Side-chain swaps in an antibody Fv against a Treponema HMA domain-containing protein

The target is an HMA domain-containing protein from Treponema.

Target sequence: MEQKIYVAGMTGSEDEQKTAAAVSAVAGVKRCVVNFEKAQVFVDYDENTADIEKTIRDAISSCGFDVLG

Starting Fv, numbered sequentially along each chain: VH: QVQLVQSGAEVKETGESLNISCKVSGNSSTNYLISWVRQMPGNGLEWMGRIVFRNSNTNYRPSFQGHVTISADKSTSTAYLQWRSLKASDTAMYYCARQDIASYSSRYSYSGFDIWGQGTMVTVSS VL: EIVMTQSPLTLPVTPGAPASISCRSSQSLLLESGFTVLDWYLQKPGQSPQLLIYLASNRFSGVPDRFSGSGSGTDFTLKISRVEAEDVGVYYCMQSKIGYDFGQGTRLEIK

Co-folded model of the target and the binder:
């Protein structure tokens, strides 16, 4: 399952790396690409993992960024 | 009701250190960010950086990276803005401001900087 | 780094008249999702800033409905349908797409 998640407040490549590391550590995430210039977090994940969409979004917000949707 | 209460005004000299505080009262959770915003005399607002209160993760505007340190003490519900060595150009009003990052659900959580402290005036004489 | 440019810088208004404040961004604040990441704040004389509008057009809790925000892309407008004495202060737009950048402010005055 692929999804684009939009976030507020990333300032540069350090924020990309921090966010990618946090999202990639979530069980069921296969791949993550973060682009601060688009305010975007791309994830490929196993939709059969319980609560994975909530867990991914919580990982992003714990890095200090607001999830827009 | 949530309030942000900042420490009192400071008069300092160039080269001195300073630590100003922002105490969060009335909040029932730790799912929020505290940002620091500078307003130089006669000028507008400038975001400096922020801290995730729950885990102390920080993010800075690149121009402030290494110049100031943002920290928090969860046991006292207090965020801090610290300088190792003040410059005359640090003379400004400093605000803390909250963003609520409550656990994600099917609805929006974003609402900007919804609660602000009263400000701390810092005057640095050269 | 997104440059936020407000106009006018000073806006004298007769009580009861409408007011309009412009904000422009150096790049689009419209995300592929459809969100427009622009907020408006008011700083009344001697007070801290307060949130008025978030995500271009949503009024924050307790903000009177005479305030409205509009725009997408790079051009944004804050409107006050009937200015009251309590509306005096400096209005700031702020972008949150890449970090946070405020406009330089628009001082609303009663003439």
């Amino acid at each position: 399952m692929e999804q684009k998640i939009y976030v507020a407040g990333m300032t540069g490549s350090e924020d990309e790396q921090k966010t990618a590391a946090a999202v990639s550590a979530v069980a069921g995430v296969k791949r993550c690409v973060v682009n601060f210039e688009k305010a975007q977090v791309f994830v490929d994940y196993d939709e059969n993992t319980a609560d994975i969409e909530k867990t991914i979004r919580d990982a992003i917000s714990s890095c200090g960024f607001d999830v827009l949707g | 009701q949530v309030q942000l209460v900042q420490s009192g005004a400071e008069v300092k000299e160039t080269g001195e250190s300073l630590n100003i505080s922002c105490k969060v009262s009335g909040n029932s959770s730790t799912n929020y960010l505290i940002s620091w915003v500078r307003q130089m005399p006669g000028n507008g607002l400038e975001w400096m950086g922020r801290i995730v209160f729950r885990n102390s993760n920080t993010n800075y505007r690149p121009s402030f990276q290494g110049h100031v340190t943002i920290s928090a003490d969860k046991s006292t519900s207090t965020a801090y803005l610290q300088w190792r060595s003040l410059k005359a150009s640090d003379t400004a009003m400093y605000y803390c401001a909250r963003q609520d990052i409550a656990s994600y659900s099917s609805r929006y959580s974003y609402s900007g900087f919804d609660i602000w402290g009263q400000g701390t005036m810092v005057t640095v004489s050269s | 780094e997104i440059v936020m440019t407000q106009s006018p810088l000073t806006l004298p208004v007769t009580p009861g008249a409408p007011a309009s404040i412009s904000c422009r961004s150096s790049q689009s604040l419209l995300l592929e999702s459809g969100f427009t990441v622009l907020d408006w704040y008011l700083q009344k004389p001697g007070q801290s800033p307060q949130l008025l509008i978030y995500l271009a057009s949503n009024r924050f809790s307790g903000v009177p409905d005479r305030f409205s925000g509009s725009g997408s892309g790079t051009d944004f407008t804050l409107k006050i349908s009937r200015v009251e004495a309590e509306d005096v202060g400096v209005y700031y737009c702020m972008q949150s797409k890449i970090g946070y950048d405020f406009g330089q402010g628009t001082r609303l005055e009663i003439k």

The structures and binding effects described here, however plausible, are computed predictions and not measurements.

Round 1 makes the swap heavy-chain Y108F, at a CDR-H3 tyrosine that rests against target L68. Predicted binding is essentially unchanged, and the starting design remains the running best. The phenylalanine lies against target R57 instead, while heavy-chain Y104 loses its contact with that arginine. The hydroxyl appears dispensable.

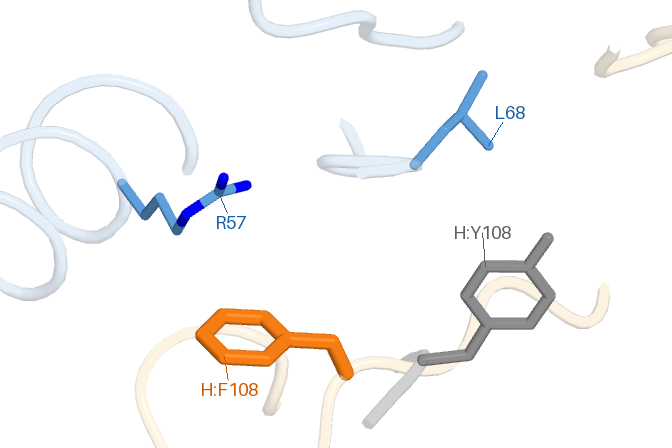
Heavy-chain Y108F beside target R57 and L68, with the old side chain in gray, the new one in orange and target residues in blue. Here and below, any dashes link polar atoms that lie close in one sampled model; the text counts only contacts that most of the models share.

Round 2 combines heavy-chain Y110S + light-chain S33W. The CDR-H3 tyrosine covers target A8, D66 and L68, and the CDR-L1 serine touches target Y6. The pair is strongly disfavored by the calculation and is dropped. No reliable binding mode emerges. Removing a broad aromatic contact and crowding a small site with tryptophan could each contribute.

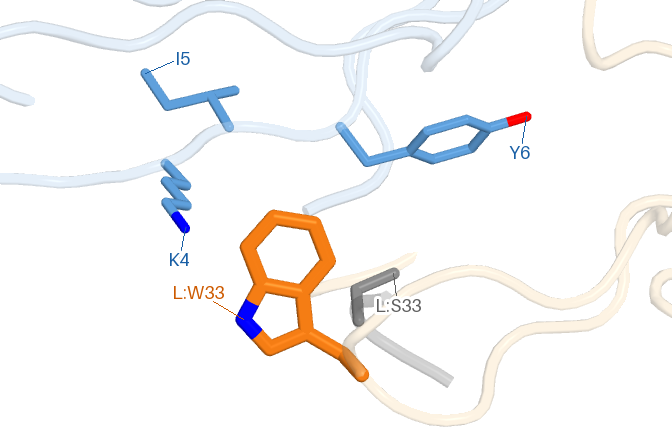
Light-chain S33W with target K4, I5 and Y6.

Round 3 tests heavy-chain N57G + light-chain E32L. The CDR-H2 asparagine hydrogen-bonds to the backbone of target S62. The CDR-L1 glutamate forms a salt bridge with target K4 and lies against target Y6, to which it also hydrogen-bonds. These swaps are expected to reduce affinity greatly. The complex cannot be placed with confidence, though leucine's inability to make either polar interaction is one possible cause.

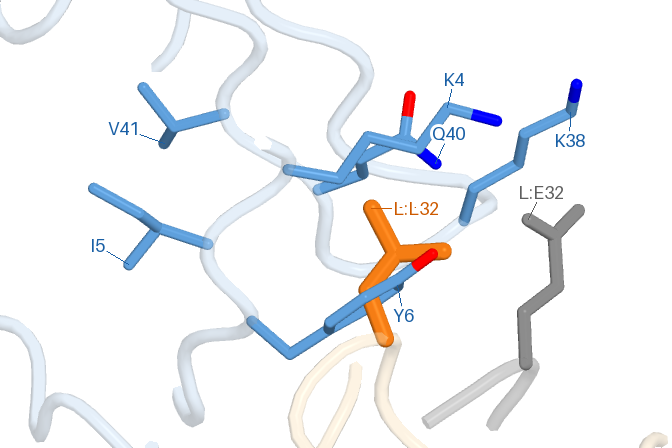
Light-chain E32L, laid onto the earlier design's pose, near target K4, Y6, K38 and Q40.

Round 4 tries heavy-chain N57G + light-chain E32R, again replacing the partners of target S62, K4 and Y6. The combination is predicted to weaken binding sharply, and its geometry is uncertain. Arginine may be repelled by target K4, but the glycine shared with round 3 could also account for both results.

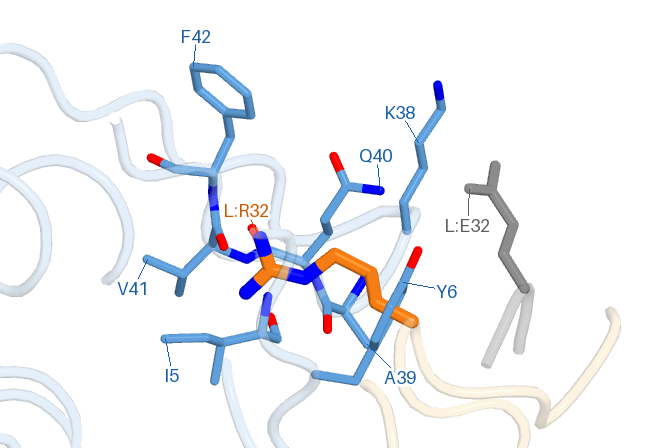
Light-chain E32R, laid onto the earlier design's pose, near target Y6, K38, Q40 and F42.

Round 5 pairs heavy-chain Y108S + light-chain E32Q, changing the ring on target L68 and the glutamate that engages target K4 and Y6. The variant is disfavored by the calculation and yields no dependable structure. Glutamine keeps the shape of glutamate without its charge, so the missing salt bridge may matter, as may the missing ring.

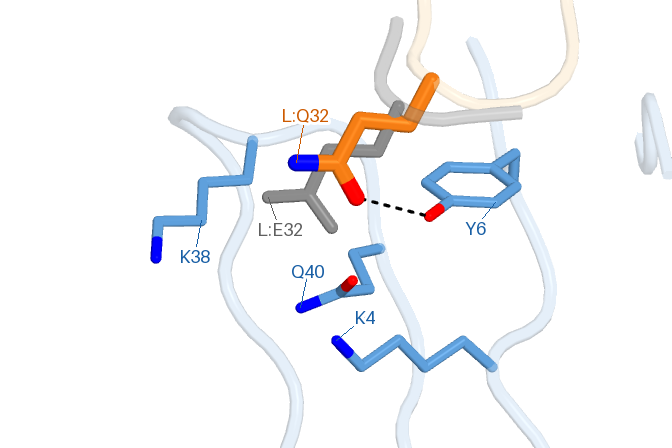
Light-chain E32Q with target K4, Y6, K38 and Q40.

Round 6 introduces light-chain K97H in CDR-L3, where the lysine only grazes target G9, M10, F36, E37 and A39. This single swap is expected to reduce affinity severely. No trustworthy pose results, and such light contacts do not explain the loss. Histidine might distort the loop, whose flanking light-chain S96 and G99 make backbone hydrogen bonds with target G9 and M10.

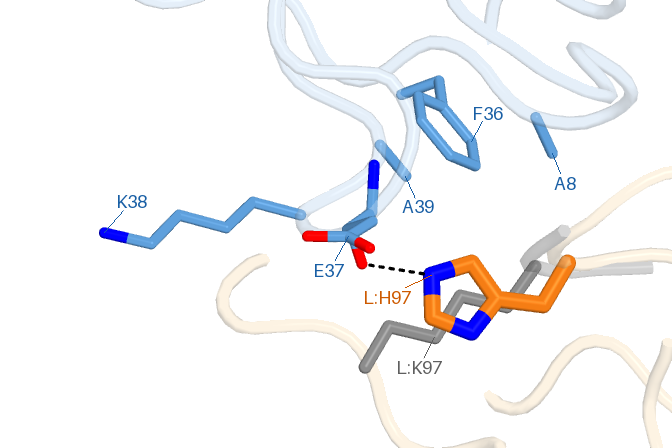
Light-chain K97H beside target A8, F36, E37 and A39.

Round 7 examines heavy-chain N57Y + light-chain I98V. The asparagine bonds to the target S62 backbone, and the CDR-L3 isoleucine leans on target F36 and E37. The pair is predicted to weaken binding. Tyrosine merely brushes target S62 and C63, valine retains only target F36, and heavy-chain R50 no longer sits against target G64. Looser packing at either site may be responsible.

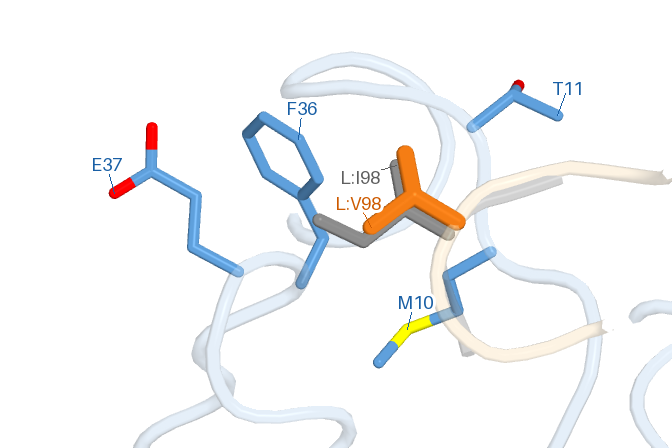
Light-chain I98V with target M10, T11, F36 and E37.

Round 8 applies heavy-chain Y104F + light-chain L31I. The tyrosine contacts target R57 and V67, and the leucine contacts target Y6 and A39. The calculation disfavors the change, leaving the starting design as the running best. Phenylalanine keeps only target R57 and isoleucine only target Y6, while heavy-chain Y110 loses target A8. A new backbone hydrogen bond between light-chain K97 and target G9 apparently does not offset the lost packing.

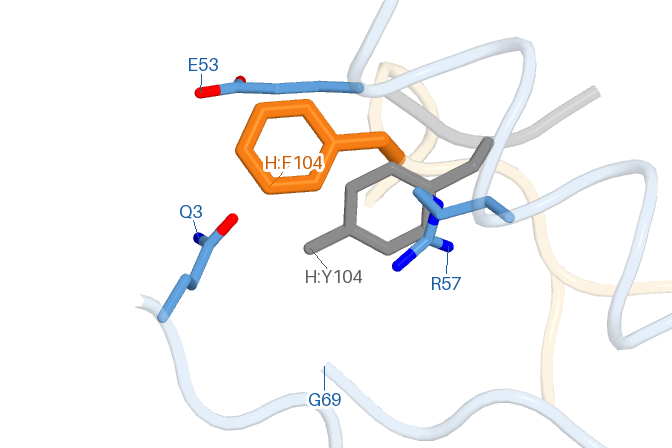
Heavy-chain Y104F near target Q3, E53, R57 and G69, with the old binder laid onto the new pose.

Round 9 tests heavy-chain N57Q + A102S. The asparagine bonds to the backbone of target S62, whereas the CDR-H3 alanine has no persistent target contact. The pair is expected to enhance affinity and becomes the running best. Glutamine only skims target K18 and S62, serine finds no steady partner, and heavy-chain Y104 loses target R57. These contacts do not explain the gain, and neither swap can be credited alone.

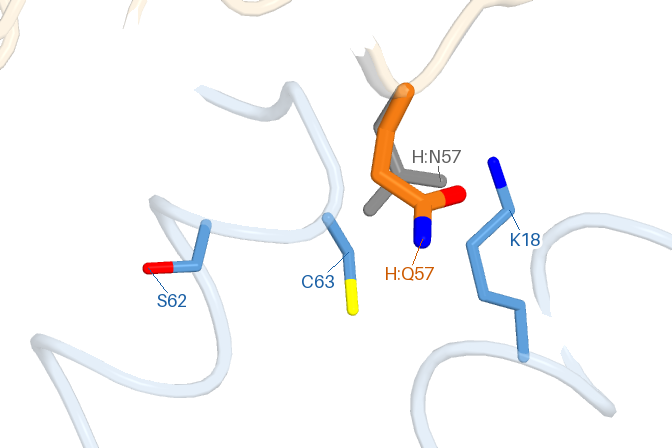
Heavy-chain N57Q with target K18, S62 and C63.

Round 10 makes heavy-chain N59Q, lengthening a CDR-H2 residue that hydrogen-bonds to target D15. The swap is predicted to weaken binding greatly and is not kept. The bound arrangement is unresolved. The extra methylene may leave the amide poorly placed among the side chains that surround it in this design.

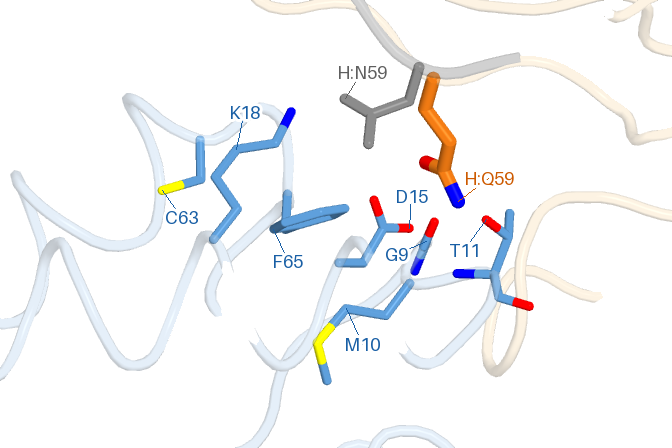
Heavy-chain N59Q, laid onto the earlier design's pose, near target G9, D15, K18 and F65.

Round 11 combines heavy-chain L33Q + Y108G. The CDR-H1 leucine sits against target G64, and the tyrosine now has only a glancing contact with target G69. The calculation strongly disfavors this variant and settles on no clear pose. Glutamine may give up useful nonpolar contact, or glycine may make CDR-H3 too flexible.

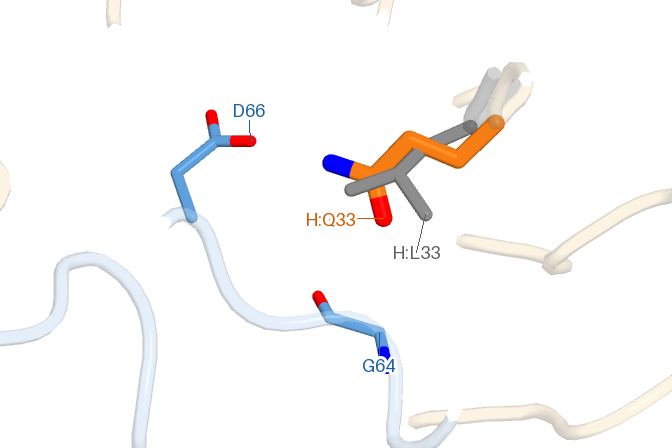
Heavy-chain L33Q with target G64 and D66.

Round 12 tries heavy-chain L33R, replacing the same leucine on target G64. The swap is predicted to strengthen binding and joins the running best. Arginine forms a salt bridge with target D66 and hydrogen-bonds to the target S61 side chain and the backbone of target S61, G64 and F65. Elsewhere, heavy-chain N59, Y108 and S109 gain contacts with target C63, L68 and V67, respectively, while heavy-chain I101 loses target S61 and light-chain L31 loses target Y6 and A39. A long, positively charged donor probably suits this patch of carbonyls beside an acidic residue.

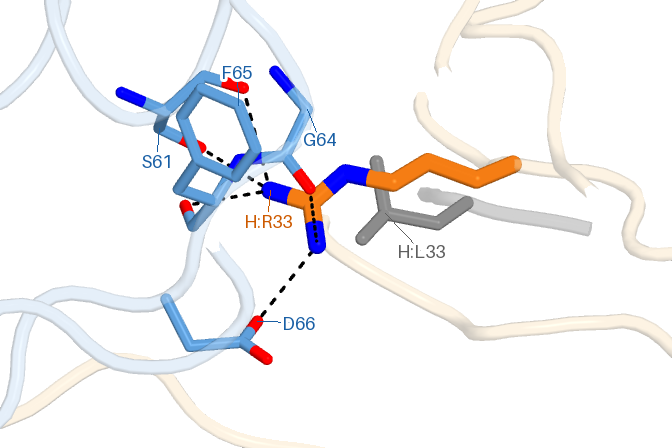
Heavy-chain L33R with target S61, G64, F65 and D66.

Round 13 pairs light-chain S33T + L55I. The serine touches target Y6 and now hydrogen-bonds to the backbone of target L68, a residue that the CDR-L2 leucine also contacts. Together the swaps are expected to reduce affinity substantially. Threonine preserves the serine's interactions and adds target G69, but isoleucine makes no lasting contact and light-chain V37 also loses target L68. The likely cost is a thinner hydrophobic cluster around target L68.

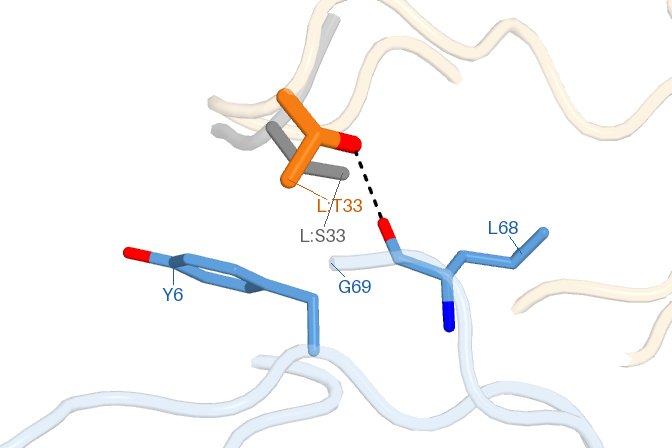
Light-chain S33T with target Y6, L68 and G69.

Round 14 introduces light-chain S33A, removing the hydroxyl from the serine that meets target Y6 and the target L68 backbone. The swap is disfavored by the calculation. Alanine still touches target Y6, but the hydrogen bond disappears, as does the contact between light-chain V37 and target L68. The hydroxyl seems to help hold CDR-L1 against this strand.

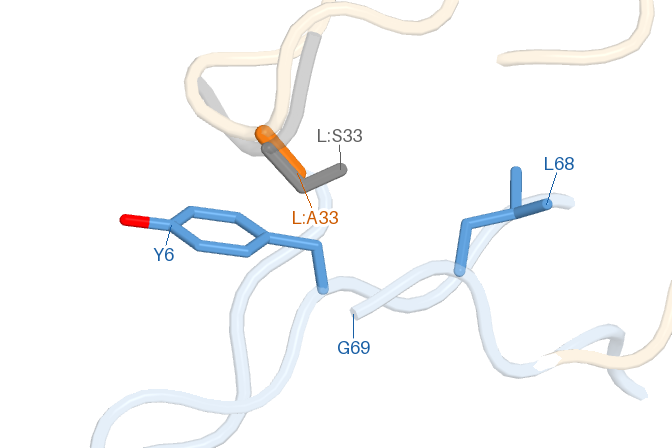
Light-chain S33A with target Y6, L68 and G69.

Round 15 applies heavy-chain Y110F + light-chain S33T. The tyrosine lies over target D66 and L68, and the serine engages target Y6 and the target L68 backbone. The pair is predicted to weaken binding. Both new residues retain those contacts, and threonine adds target G69, so the contacts offer no explanation. Either the lost tyrosine hydroxyl or the added methyl group could carry a cost.

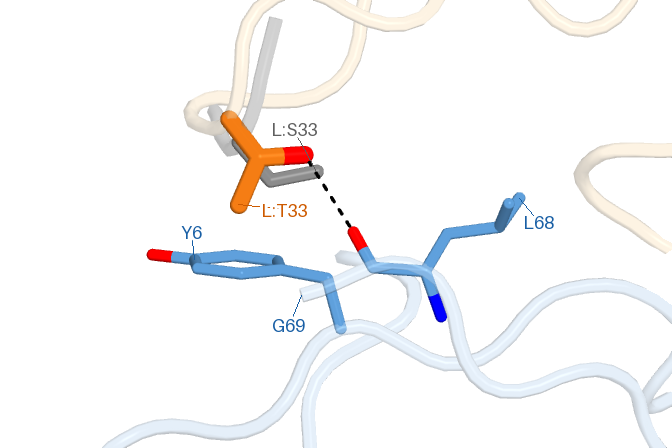
Light-chain S33T beside target Y6, L68 and G69.

Round 16 tests heavy-chain N59Q + Q99S. The asparagine hydrogen-bonds to target D15 and the target C63 backbone and touches target F65, while the CDR-H3 glutamine hydrogen-bonds to target D66. The pair is favored by the calculation and becomes the running best. Heavy-chain Q59 keeps the bond to target D15 and reaches the target G9 backbone, whereas the serine has no stable target contact. Heavy-chain R50 gains a bond to the target C63 backbone, and light-chain S33 and Y100 gain target G69 and G9, respectively, although heavy-chain R33 loses its bonds to target S61 and F65. The contrast with round 10 suggests that the longer amide depends on its setting, with heavy-chain S99, R33 or both making it acceptable.

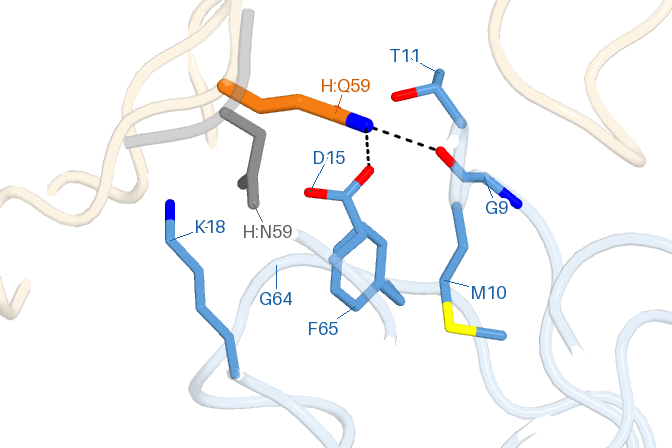
Heavy-chain N59Q with target G9, D15, G64 and F65.

Round 17 makes light-chain S33M, at the serine that contacts target Y6 and G69 and bonds to the target L68 backbone. The swap is expected to reduce affinity. Methionine keeps only target Y6, and light-chain V37 and L55 both lose target L68, although light-chain E32 regains its salt bridge with target K4. As with alanine, losing the hydroxyl appears to loosen the nearby packing.

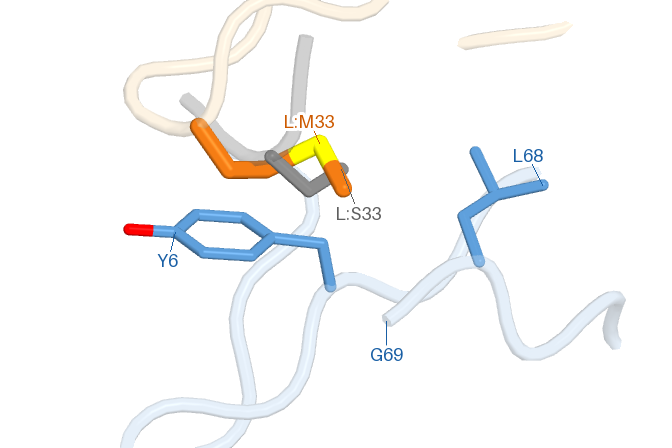
Light-chain S33M with target Y6, L68 and G69.

Round 18 tries heavy-chain Y104K, replacing a ring that rests on target V67. Predicted affinity stays about level, and the running best is retained. Lysine makes no consistent target contact, but heavy-chain R107 gains a backbone hydrogen bond with target G69, which may compensate.

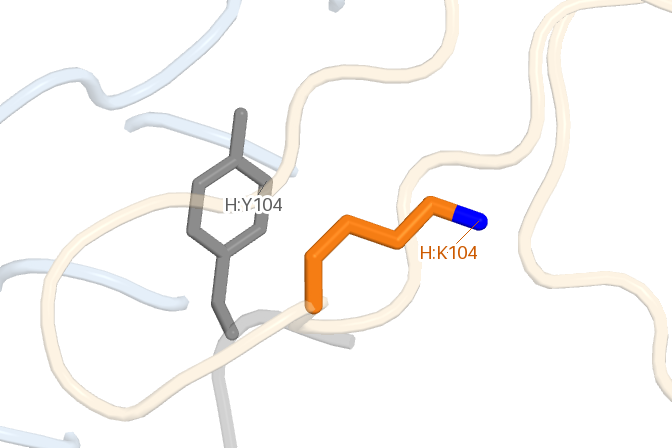
Heavy-chain Y104K, with the old binder laid onto the new pose and no target residue close enough to draw.

The overall best design comes from round 16 and carries heavy-chain L33R + N57Q + N59Q + Q99S + A102S, with the light chain unchanged. Its interface is modelled with confidence, and the calculation favors it over the starting design by a wide margin.

Its sequence is: VH: QVQLVQSGAEVKETGESLNISCKVSGNSSTNYRISWVRQMPGNGLEWMGRIVFRNSQTQYRPSFQGHVTISADKSTSTAYLQWRSLKASDTAMYYCARSDISSYSSRYSYSGFDIWGQGTMVTVSS VL: EIVMTQSPLTLPVTPGAPASISCRSSQSLLLESGFTVLDWYLQKPGQSPQLLIYLASNRFSGVPDRFSGSGSGTDFTLKISRVEAEDVGVYYCMQSKIGYDFGQGTRLEIK

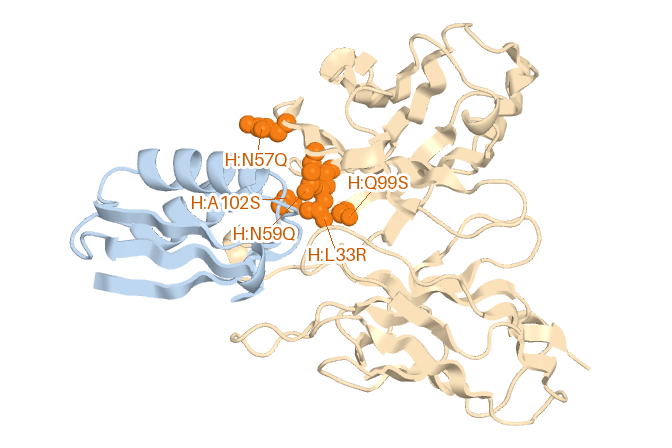
The whole final complex, with the target in pale blue, the binder in pale orange and side chains that differ from the start as orange spheres.

Taken together, the predictions favor hydrogen-bond donors facing the target backbone from S62 to G64, and a positive charge beside target D66. Heavy-chain R33, R50 and N55 supply these, and the arginine at heavy-chain position 33 is the only gain traced to a single swap. An amide at heavy-chain position 59 serves target D15, with glutamine favored only in the design that also has heavy-chain R33 and S99.

Around target L68, the predictions favor aromatic and aliphatic side chains: heavy-chain Y108 and Y110 and light-chain L31, F35, V37 and L55. Light-chain position 33 does best as a small hydroxyl-bearing serine that bonds to the target L68 backbone, next to light-chain E32 on target Y6. CDR-L3 contributes backbone bonds to target G9 and M10 and places light-chain I98 against target F36 and E37. Heavy-chain Y108F and Y104K are each tolerated without predicted benefit.

The calculations argue against removing the light-chain S33 hydroxyl, placing histidine at light-chain position 97 and loosening the light-chain cluster around target L68. Replacing light-chain E32 or heavy-chain Y110, or putting glycine at heavy-chain position 57 or 108, also looks unfavorable, although that evidence comes only from paired swaps.